# Reshaping a minibinder for a DUF3846 domain-containing protein

The binder covers a largely nonpolar surface on its target, a DUF3846 domain-containing protein from Gemmiger. Strands bearing leucine, isoleucine and phenylalanine side chains form one part of this surface, and a loop rich in proline and leucine forms the other.

Target sequence: MNQNGEIRVLYVQPGKYPEEIKIPNTLETFQKYVCGSIESVRLDRDAYIICNDEGKLLPLPPNRLYGPTDFFAGPFLICGDGGEDLISLTDSQITKYEKKYHSPLIFLELYPKPITLKCTLELYAKCRGEEHQHDTQENEHDER

Starting binder, with 64 residues in three helices: MSIDKLKERIFEIRAELYKLAKEMEKKGMSDEEILKDPRFRSLVRRNYSLYEEMMEIYMEEKRQ

Modelled complex:
Amino acid sequence: MNQNGEIRVLYVQPGKYPEEIKIPNTLETFQKYVCGSIESVRLDRDAYIICNDEGKLLPLPPNRLYGPTDFFAGPFLICGDGGEDLISLTDSQITKYEKKYHSPLIFLELYPKPITLKCTLELYAKCRGEEHQHDTQENEHDER
Amino acid sequence: MSIDKLKERIFEIRAELYKLAKEMEKKGMSDEEILKDPRFRSLVRRNYSLYEEMMEIYMEEKRQ
């Protein structure tokens, strides 16, 4: 599954739709994408979320819900579970998780539990400004 | 422009977003209508900008 040591993962940033990317399967790369030390959280029998283990302590915006009372702060990755290693997501997993995490959330309150609005339009995060109402891809965002 | 002051401003903006959303809900506006409101969208964008500013300060302080 790995080509040149890279894996297919989903990259989920605050205020943005999920993005399919190929990244090196290395700790250094994962830390870069989540902006710090990593933590793995089991998503399904065959998938993990890789997120920042100090996300709520760092100046990272809230991103997506985690169960009924919690949330992920900052960007996270979704990766396949290969047992001993993280592996590429399959096409089926990509479709499923893009749908699950499709809409960015606007957080109106964080504690004791999140209150959110589901965004039907892509938010204007710092890296994109206010334009690009089209779907997707590299045309609207630099790669990676 | 300290991290503590930026955190206070982020909290204030989130409270403003909550208040504005509730006011629009009382007028019968849908979530979609709330999300399209220029005032609401401006506050959301500013909130993200403050997080970026805070991260820049955090990273600069770590270099010391």

All structures here are computed, and every change in binding is a model's prediction rather than a measurement. Each candidate makes one or two swaps in the template, the best design so far, and is compared with it.

## 1. I34M

Binder I34, in helix 2, only grazes target L117. Taken alone, the I34M variant is predicted to bind far less tightly than the template, so it is dropped.

Methionine grazes L117 too, while binder Y48 loses target P61. These contacts hardly explain so large a fall; perhaps the branched isoleucine helps hold the binder's own helices in place.

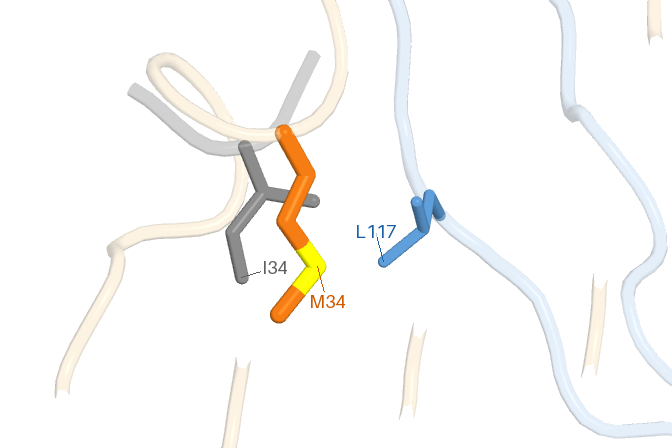
I34M beside target L117, with the old side chain gray, the new one orange and target residues blue. Each close-up shows one of several predicted models, with close polar atoms joined by dashes; the discussion ignores those that don't recur across predictions.

## 2. Y18M/Y51V

Binder Y18, in helix 1, rests on target L108, and Y51, in helix 3, spreads across target P59, L60, P61 and P62. The predicted effect of Y18M/Y51V on binding is negative, and the template stays.

M18 keeps L108 and adds target I115, but V51 finds no lasting contact. The binder moves, and its R14 loses target F107 and L108. Aromatic rings stack well on prolines, so losing Y51 is a plausible cause, though the swaps are not separated.

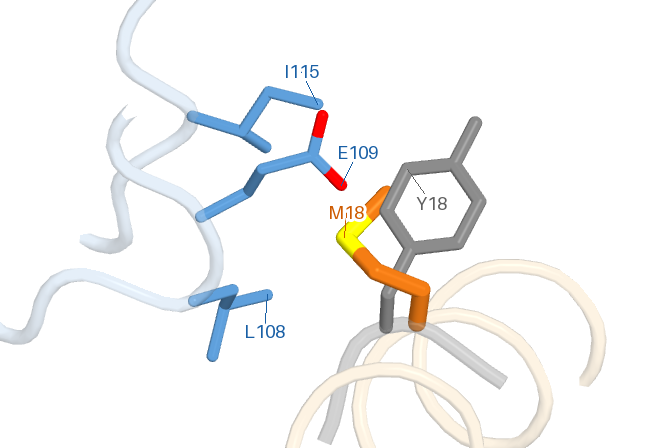
Y18M with target L108, E109 and I115.

## 3. R41E

Binder R41, in helix 3, has no stable contact with the target. With R41E, binding holds steady, per the model, and the swap is not kept.

Glutamate makes no stable contact either, which probably explains why reversing the charge matters so little in this pose.

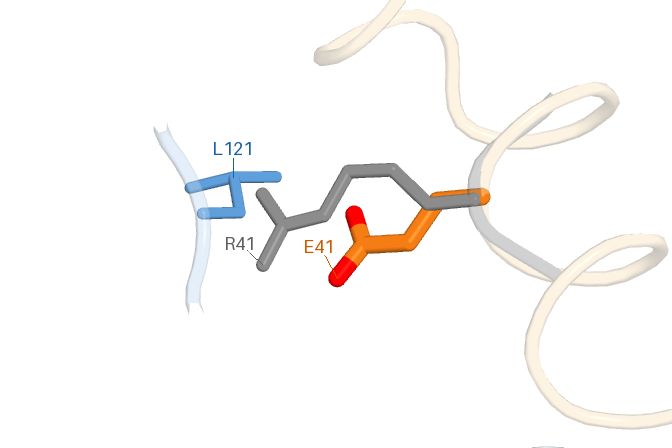
R41E near target L121, with the old binder laid onto the new pose.

## 4. D31L/F40V

Binder D31, in helix 2, lies against target L117, while F40, in helix 3, covers target I106, L108 and L117. For D31L/F40V, the model expects binding to fall, so the template is unchanged.

L31 still meets L117, but V40 reaches none of the three. The pose changes, and binder Y51 leaves target P59 and L60. Valine is probably too short to replace the ring on this hydrophobic patch, although D31L may contribute.

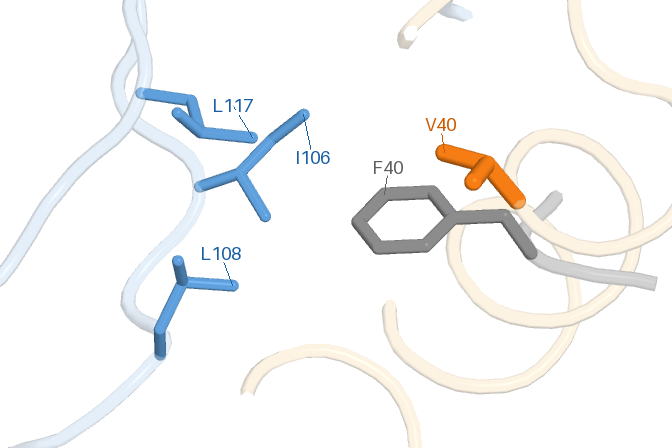
F40V with target I106, L108 and L117.

## 5. M54L

Binder M54, in helix 3, sits against target P59. The M54L variant is predicted to bind more tightly and becomes the template.

Leucine keeps that contact. Binder K7 now meets P59 too, A21 reaches target L108, and Y58 hydrogen-bonds to the backbone of target L58, while binder M55 and Y58 release P59. Leucine favors helices and is less flexible than methionine, so it may seat helix 3 better against the loop.

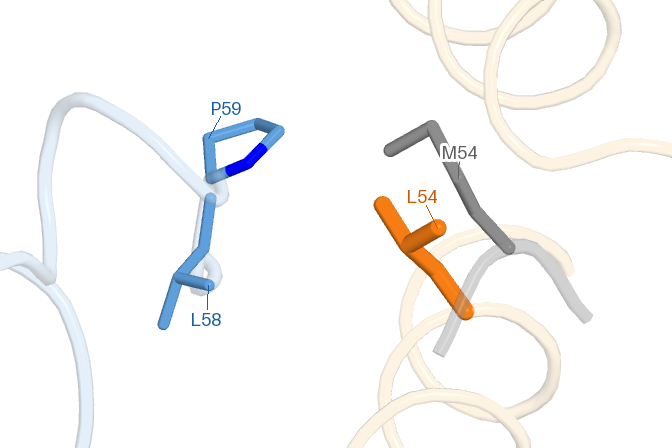
M54L with target L58 and P59.

## 6. R45V/E53Q

Both positions lie in binder helix 3, where R45 brushes target G129 and E53 has no lasting target contact. The computed effect of R45V/E53Q on binding is positive, and both swaps join M54L in the template.

V45 nestles against target K126 and C127, while Q53 stays out of contact. The binder resettles: its Y48 gains target P104 and C119, and its Y51 trades target L60 for P14, though the new A21 contact and Y58 hydrogen bond disappear. A compact nonpolar side chain may fit better than arginine near the target's positive K126 and R128, but neither swap is tested alone.

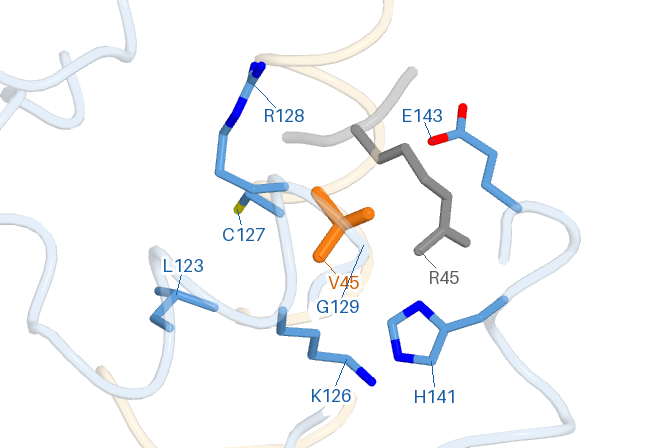
R45V with target residues including L123, K126, C127, R128 and G129.

## 7. Y18N/K22Q

In binder helix 1, Y18 now contacts target L108 and E109, and K22 has no regular partner on the target. With Y18N/K22Q, modelled binding drops, and the pair is discarded.

N18 retains only L108, and Q22 remains unengaged. As the binder shifts, V45 loses target K126, and Y48 loses target P104 and its hydrogen bond to the backbone of target L105. Small, polar asparagine seems the likelier cause, since it covers a leucine poorly and is less suited to a helix.

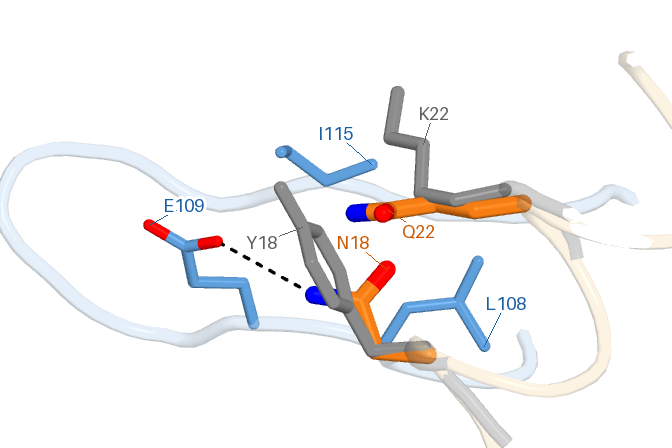
Y18N/K22Q with target L108, E109 and I115.

## 8. Y48F

Binder Y48, in helix 3, fits against target G15, P104, C119 and C127 and hydrogen-bonds to the backbone of target L105. For Y48F, the model expects binding to hold, and the template keeps tyrosine.

Phenylalanine preserves the packing but cannot form the hydrogen bond. The ring therefore appears to matter more than its hydroxyl.

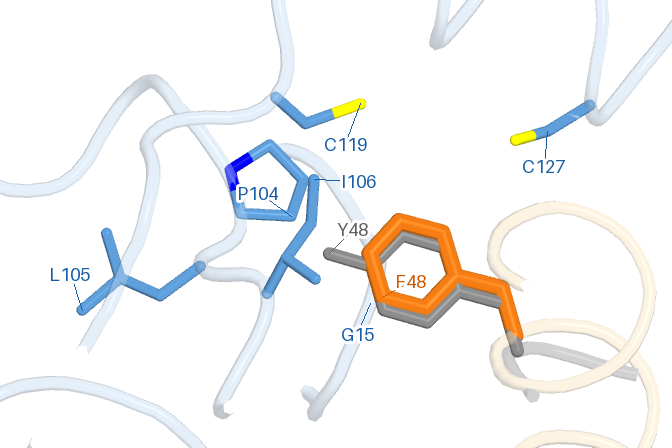
Y48F with target G15, P104, L105, I106, C119 and C127.

## 9. K22Q/R41Q

Binder K22 makes no lasting target contact, whereas R41 leans on target L123 in the current pose. The K22Q/R41Q variant may well bind as tightly as the template, by prediction, and does not replace it.

Q22 stays out of contact. Q41 keeps L123 and hydrogen-bonds to target K126, and binder Y18 picks up target I115. An exposed hydrogen bond competes with water, which may be why it adds little.

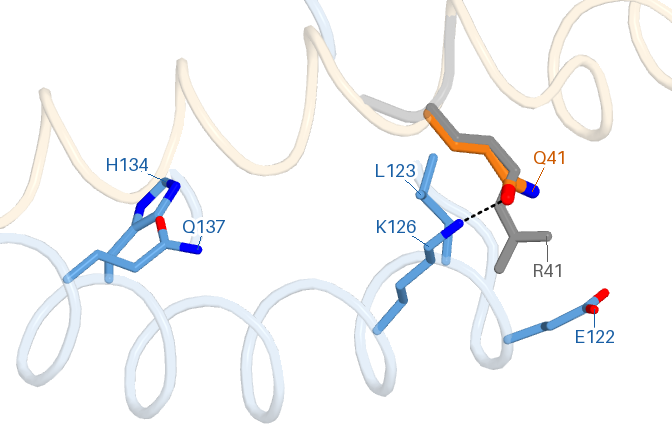
R41Q with target E122, L123, K126, H134 and Q137.

## 10. K27Q/R41Q

Binder K27, in helix 1, has no stable target contact, and R41 touches target L123. The predicted effect of K27Q/R41Q is neutral, so neither swap is carried forward.

Q27 also sits clear. Q41 lies against target L123 and K126, hydrogen-bonding to the latter, and binder L35 gains target T120. These additions seem too peripheral to matter.

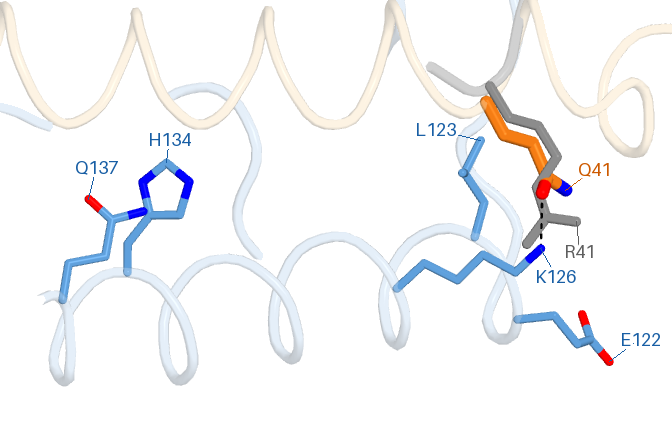
R41Q with target E122, L123, K126, H134 and Q137.

## 11. K22Q/K62V

Binder K22 has no regular target partner, while K62, near the end of helix 3, touches target C35. With K22Q/K62V, binding stays level, per the model, and the template stands.

Q22 again contacts nothing steadily. V62 keeps C35 and adds target K32, and binder Y18 gains target I115. The helix end appears tolerant, and a second neutral result involving K22Q points toward Y18N as the cause in candidate 7.

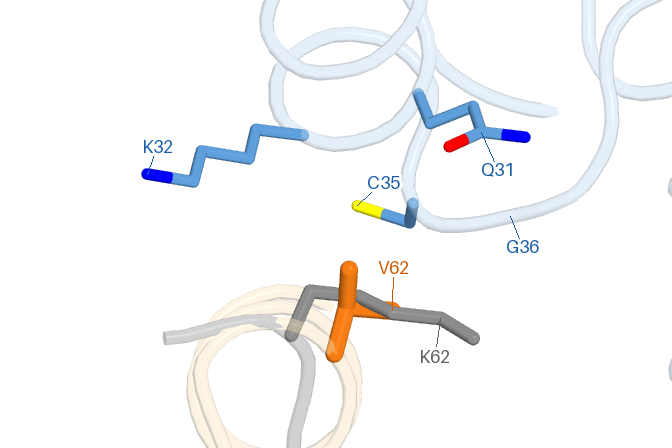
K62V with target Q31, K32, C35 and G36.

## 12. Y48F/K62V

Binder Y48 sits among target G15, P104, C119 and C127, bonded to the L105 backbone, and binder K62 touches target C35. For Y48F/K62V, the model expects little change in binding, and the pair is set aside.

F48 again keeps the packing without the hydrogen bond, and V62 adds target K32. Combining two tolerated swaps reveals no hidden benefit.

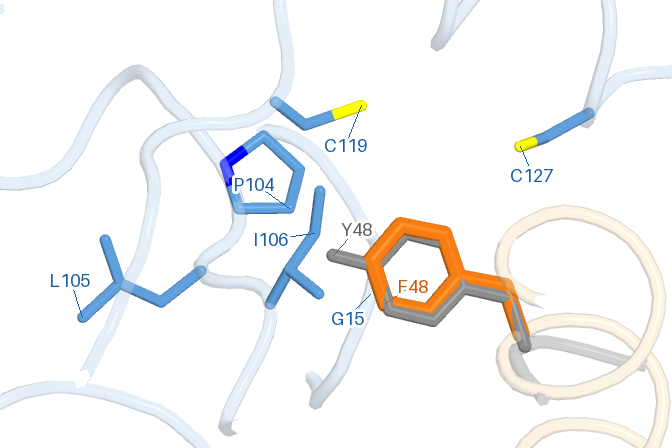
Y48F with target G15, P104, L105, I106, C119 and C127.

## 13. R41Q

Binder R41 rests against target L123. Taken alone, the R41Q variant is expected to bind about as tightly as the template, which stays.

Glutamine again touches L123 and hydrogen-bonds to target K126, now also packing against it as in candidate 10. With no second swap to mask its effect, this shows that an added hydrogen bond need not improve predicted binding.

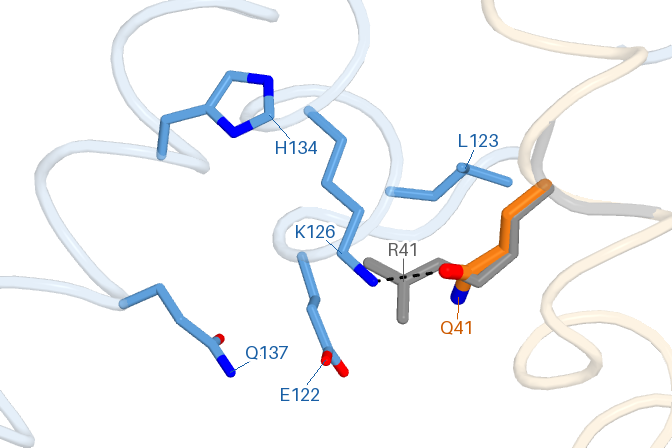
R41Q with target E122, L123, K126, H134 and Q137.

## 14. M55K

Binder M55, in helix 3, fills the space among target C35, L60, P61 and P75. The modelled effect of M55K on binding is negative, so methionine remains.

Lysine only skims C35 and L60. The binder shifts, its Y48 loses target G15 and P104, and its K7 loses a hydrogen bond to the backbone of target L58. Lysine has the length, but its charged tip probably cannot settle in this nonpolar pocket.

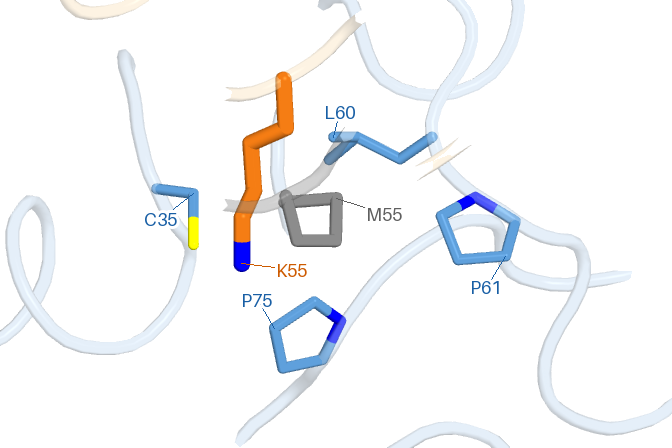
M55K with target C35, L60, P61 and P75.

## 15. V45E/E52R

In binder helix 3, V45 contacts target K126 and C127, while E52 lies against target K16 and forms a salt bridge with target R128. With V45E/E52R, predicted binding drops, and both swaps are rejected.

E45 makes no lasting contact, and R52 merely brushes R128. The pose moves, costing binder Y48 its hold on target P104 and L105. Either the lost valine packing or a positive charge facing K16 and R128 could be responsible.

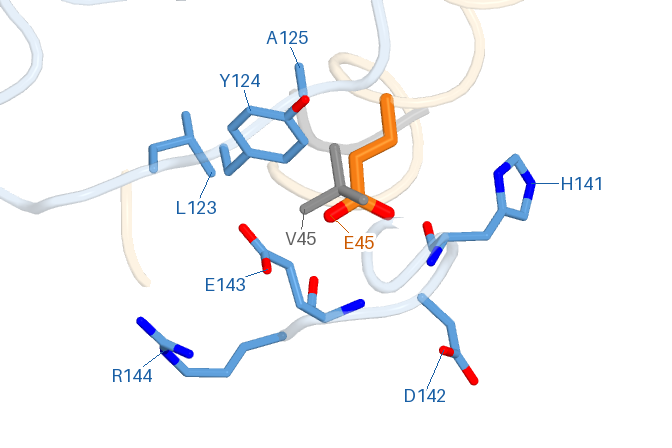
V45E with target residues including L123, Y124, A125, H141 and E143.

## 16. M55T

Binder M55 is enclosed by target C35, L60, P61 and P75. For M55T, the model expects binding to fall sharply, and the template is retained.

Threonine just grazes the first three. The binder repositions, and its V44, V45 and Y48 lose target L123, K126 and P104, respectively. Together with M55K, this suggests that the pocket needs both reach and nonpolar character.

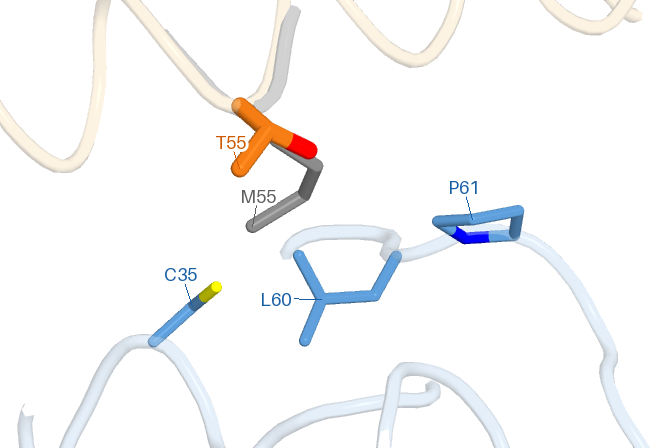
M55T with target C35, L60 and P61, with the old binder laid onto the new pose.

## 17. R14H/I34A

Binder R14, in helix 1, stretches across target F107, L108 and L110, and I34, in helix 2, brushes target L117. The R14H/I34A variant is predicted to bind far less tightly and is dropped.

H14 reaches only F107, A34 has no stable contact, and binder L35 loses target L117. Histidine probably lacks arginine's reach over the strand, but position 34 was already sensitive in candidate 1, so either swap could dominate.

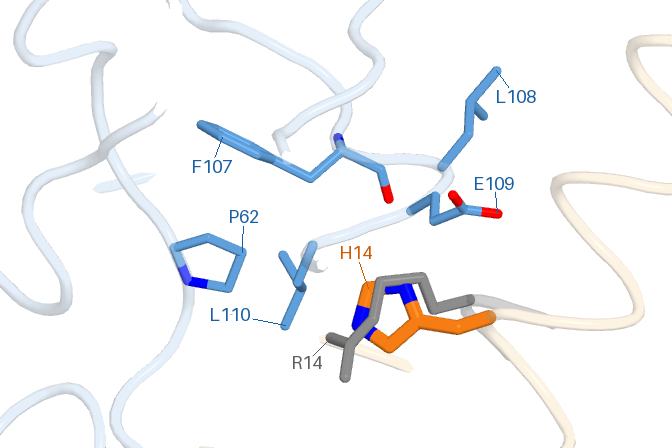
R14H with target P62, F107, L108, E109 and L110.

## What this target wants from a binder

The best design is candidate 6, carrying R45V/E53Q/M54L. It is predicted to bind far better than the starting binder, with a confidently modelled interface.

Final sequence: MSIDKLKERIFEIRAELYKLAKEMEKKGMSDEEILKDPRFRSLVVRNYSLYEQLMEIYMEEKRQ

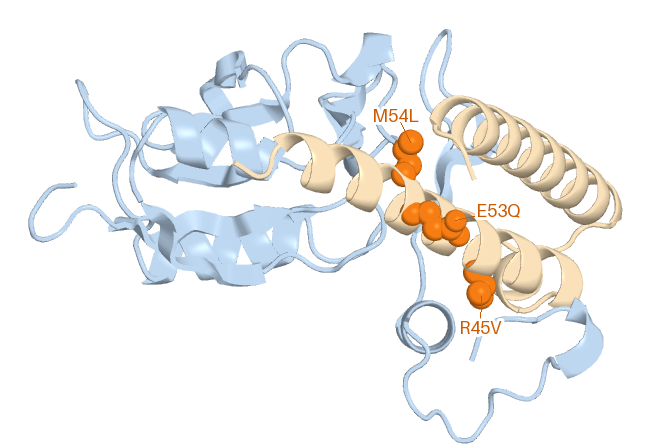
The final complex, with the target pale blue, the binder pale orange and the side chains that differ from the start as orange spheres.

The predictions favor a binder whose helix 3 carries most of the interface. They favor a long nonpolar residue at binder position 55 for the pocket of target C35, L60, P61 and P75, leucine at 54 beside the proline-rich loop, and either tyrosine or phenylalanine at 48.

Paired swaps give less certain support to aromatic rings at binder 40 for the target's hydrophobic strands and at 51 for its prolines. The same holds for compact valine at 45 against target K126 and C127, glutamate at 52 facing target R128, and long or bulky side chains at 14 and 18 over target L108.

The predictions argue against charged or short polar residues at binder 55, against shrinking the large packing residues, and against replacing I34 despite its slight contact. Binder positions 22, 27, 41 and 62 tolerate the swaps tried, but extra contacts at the rim bring no predicted gain.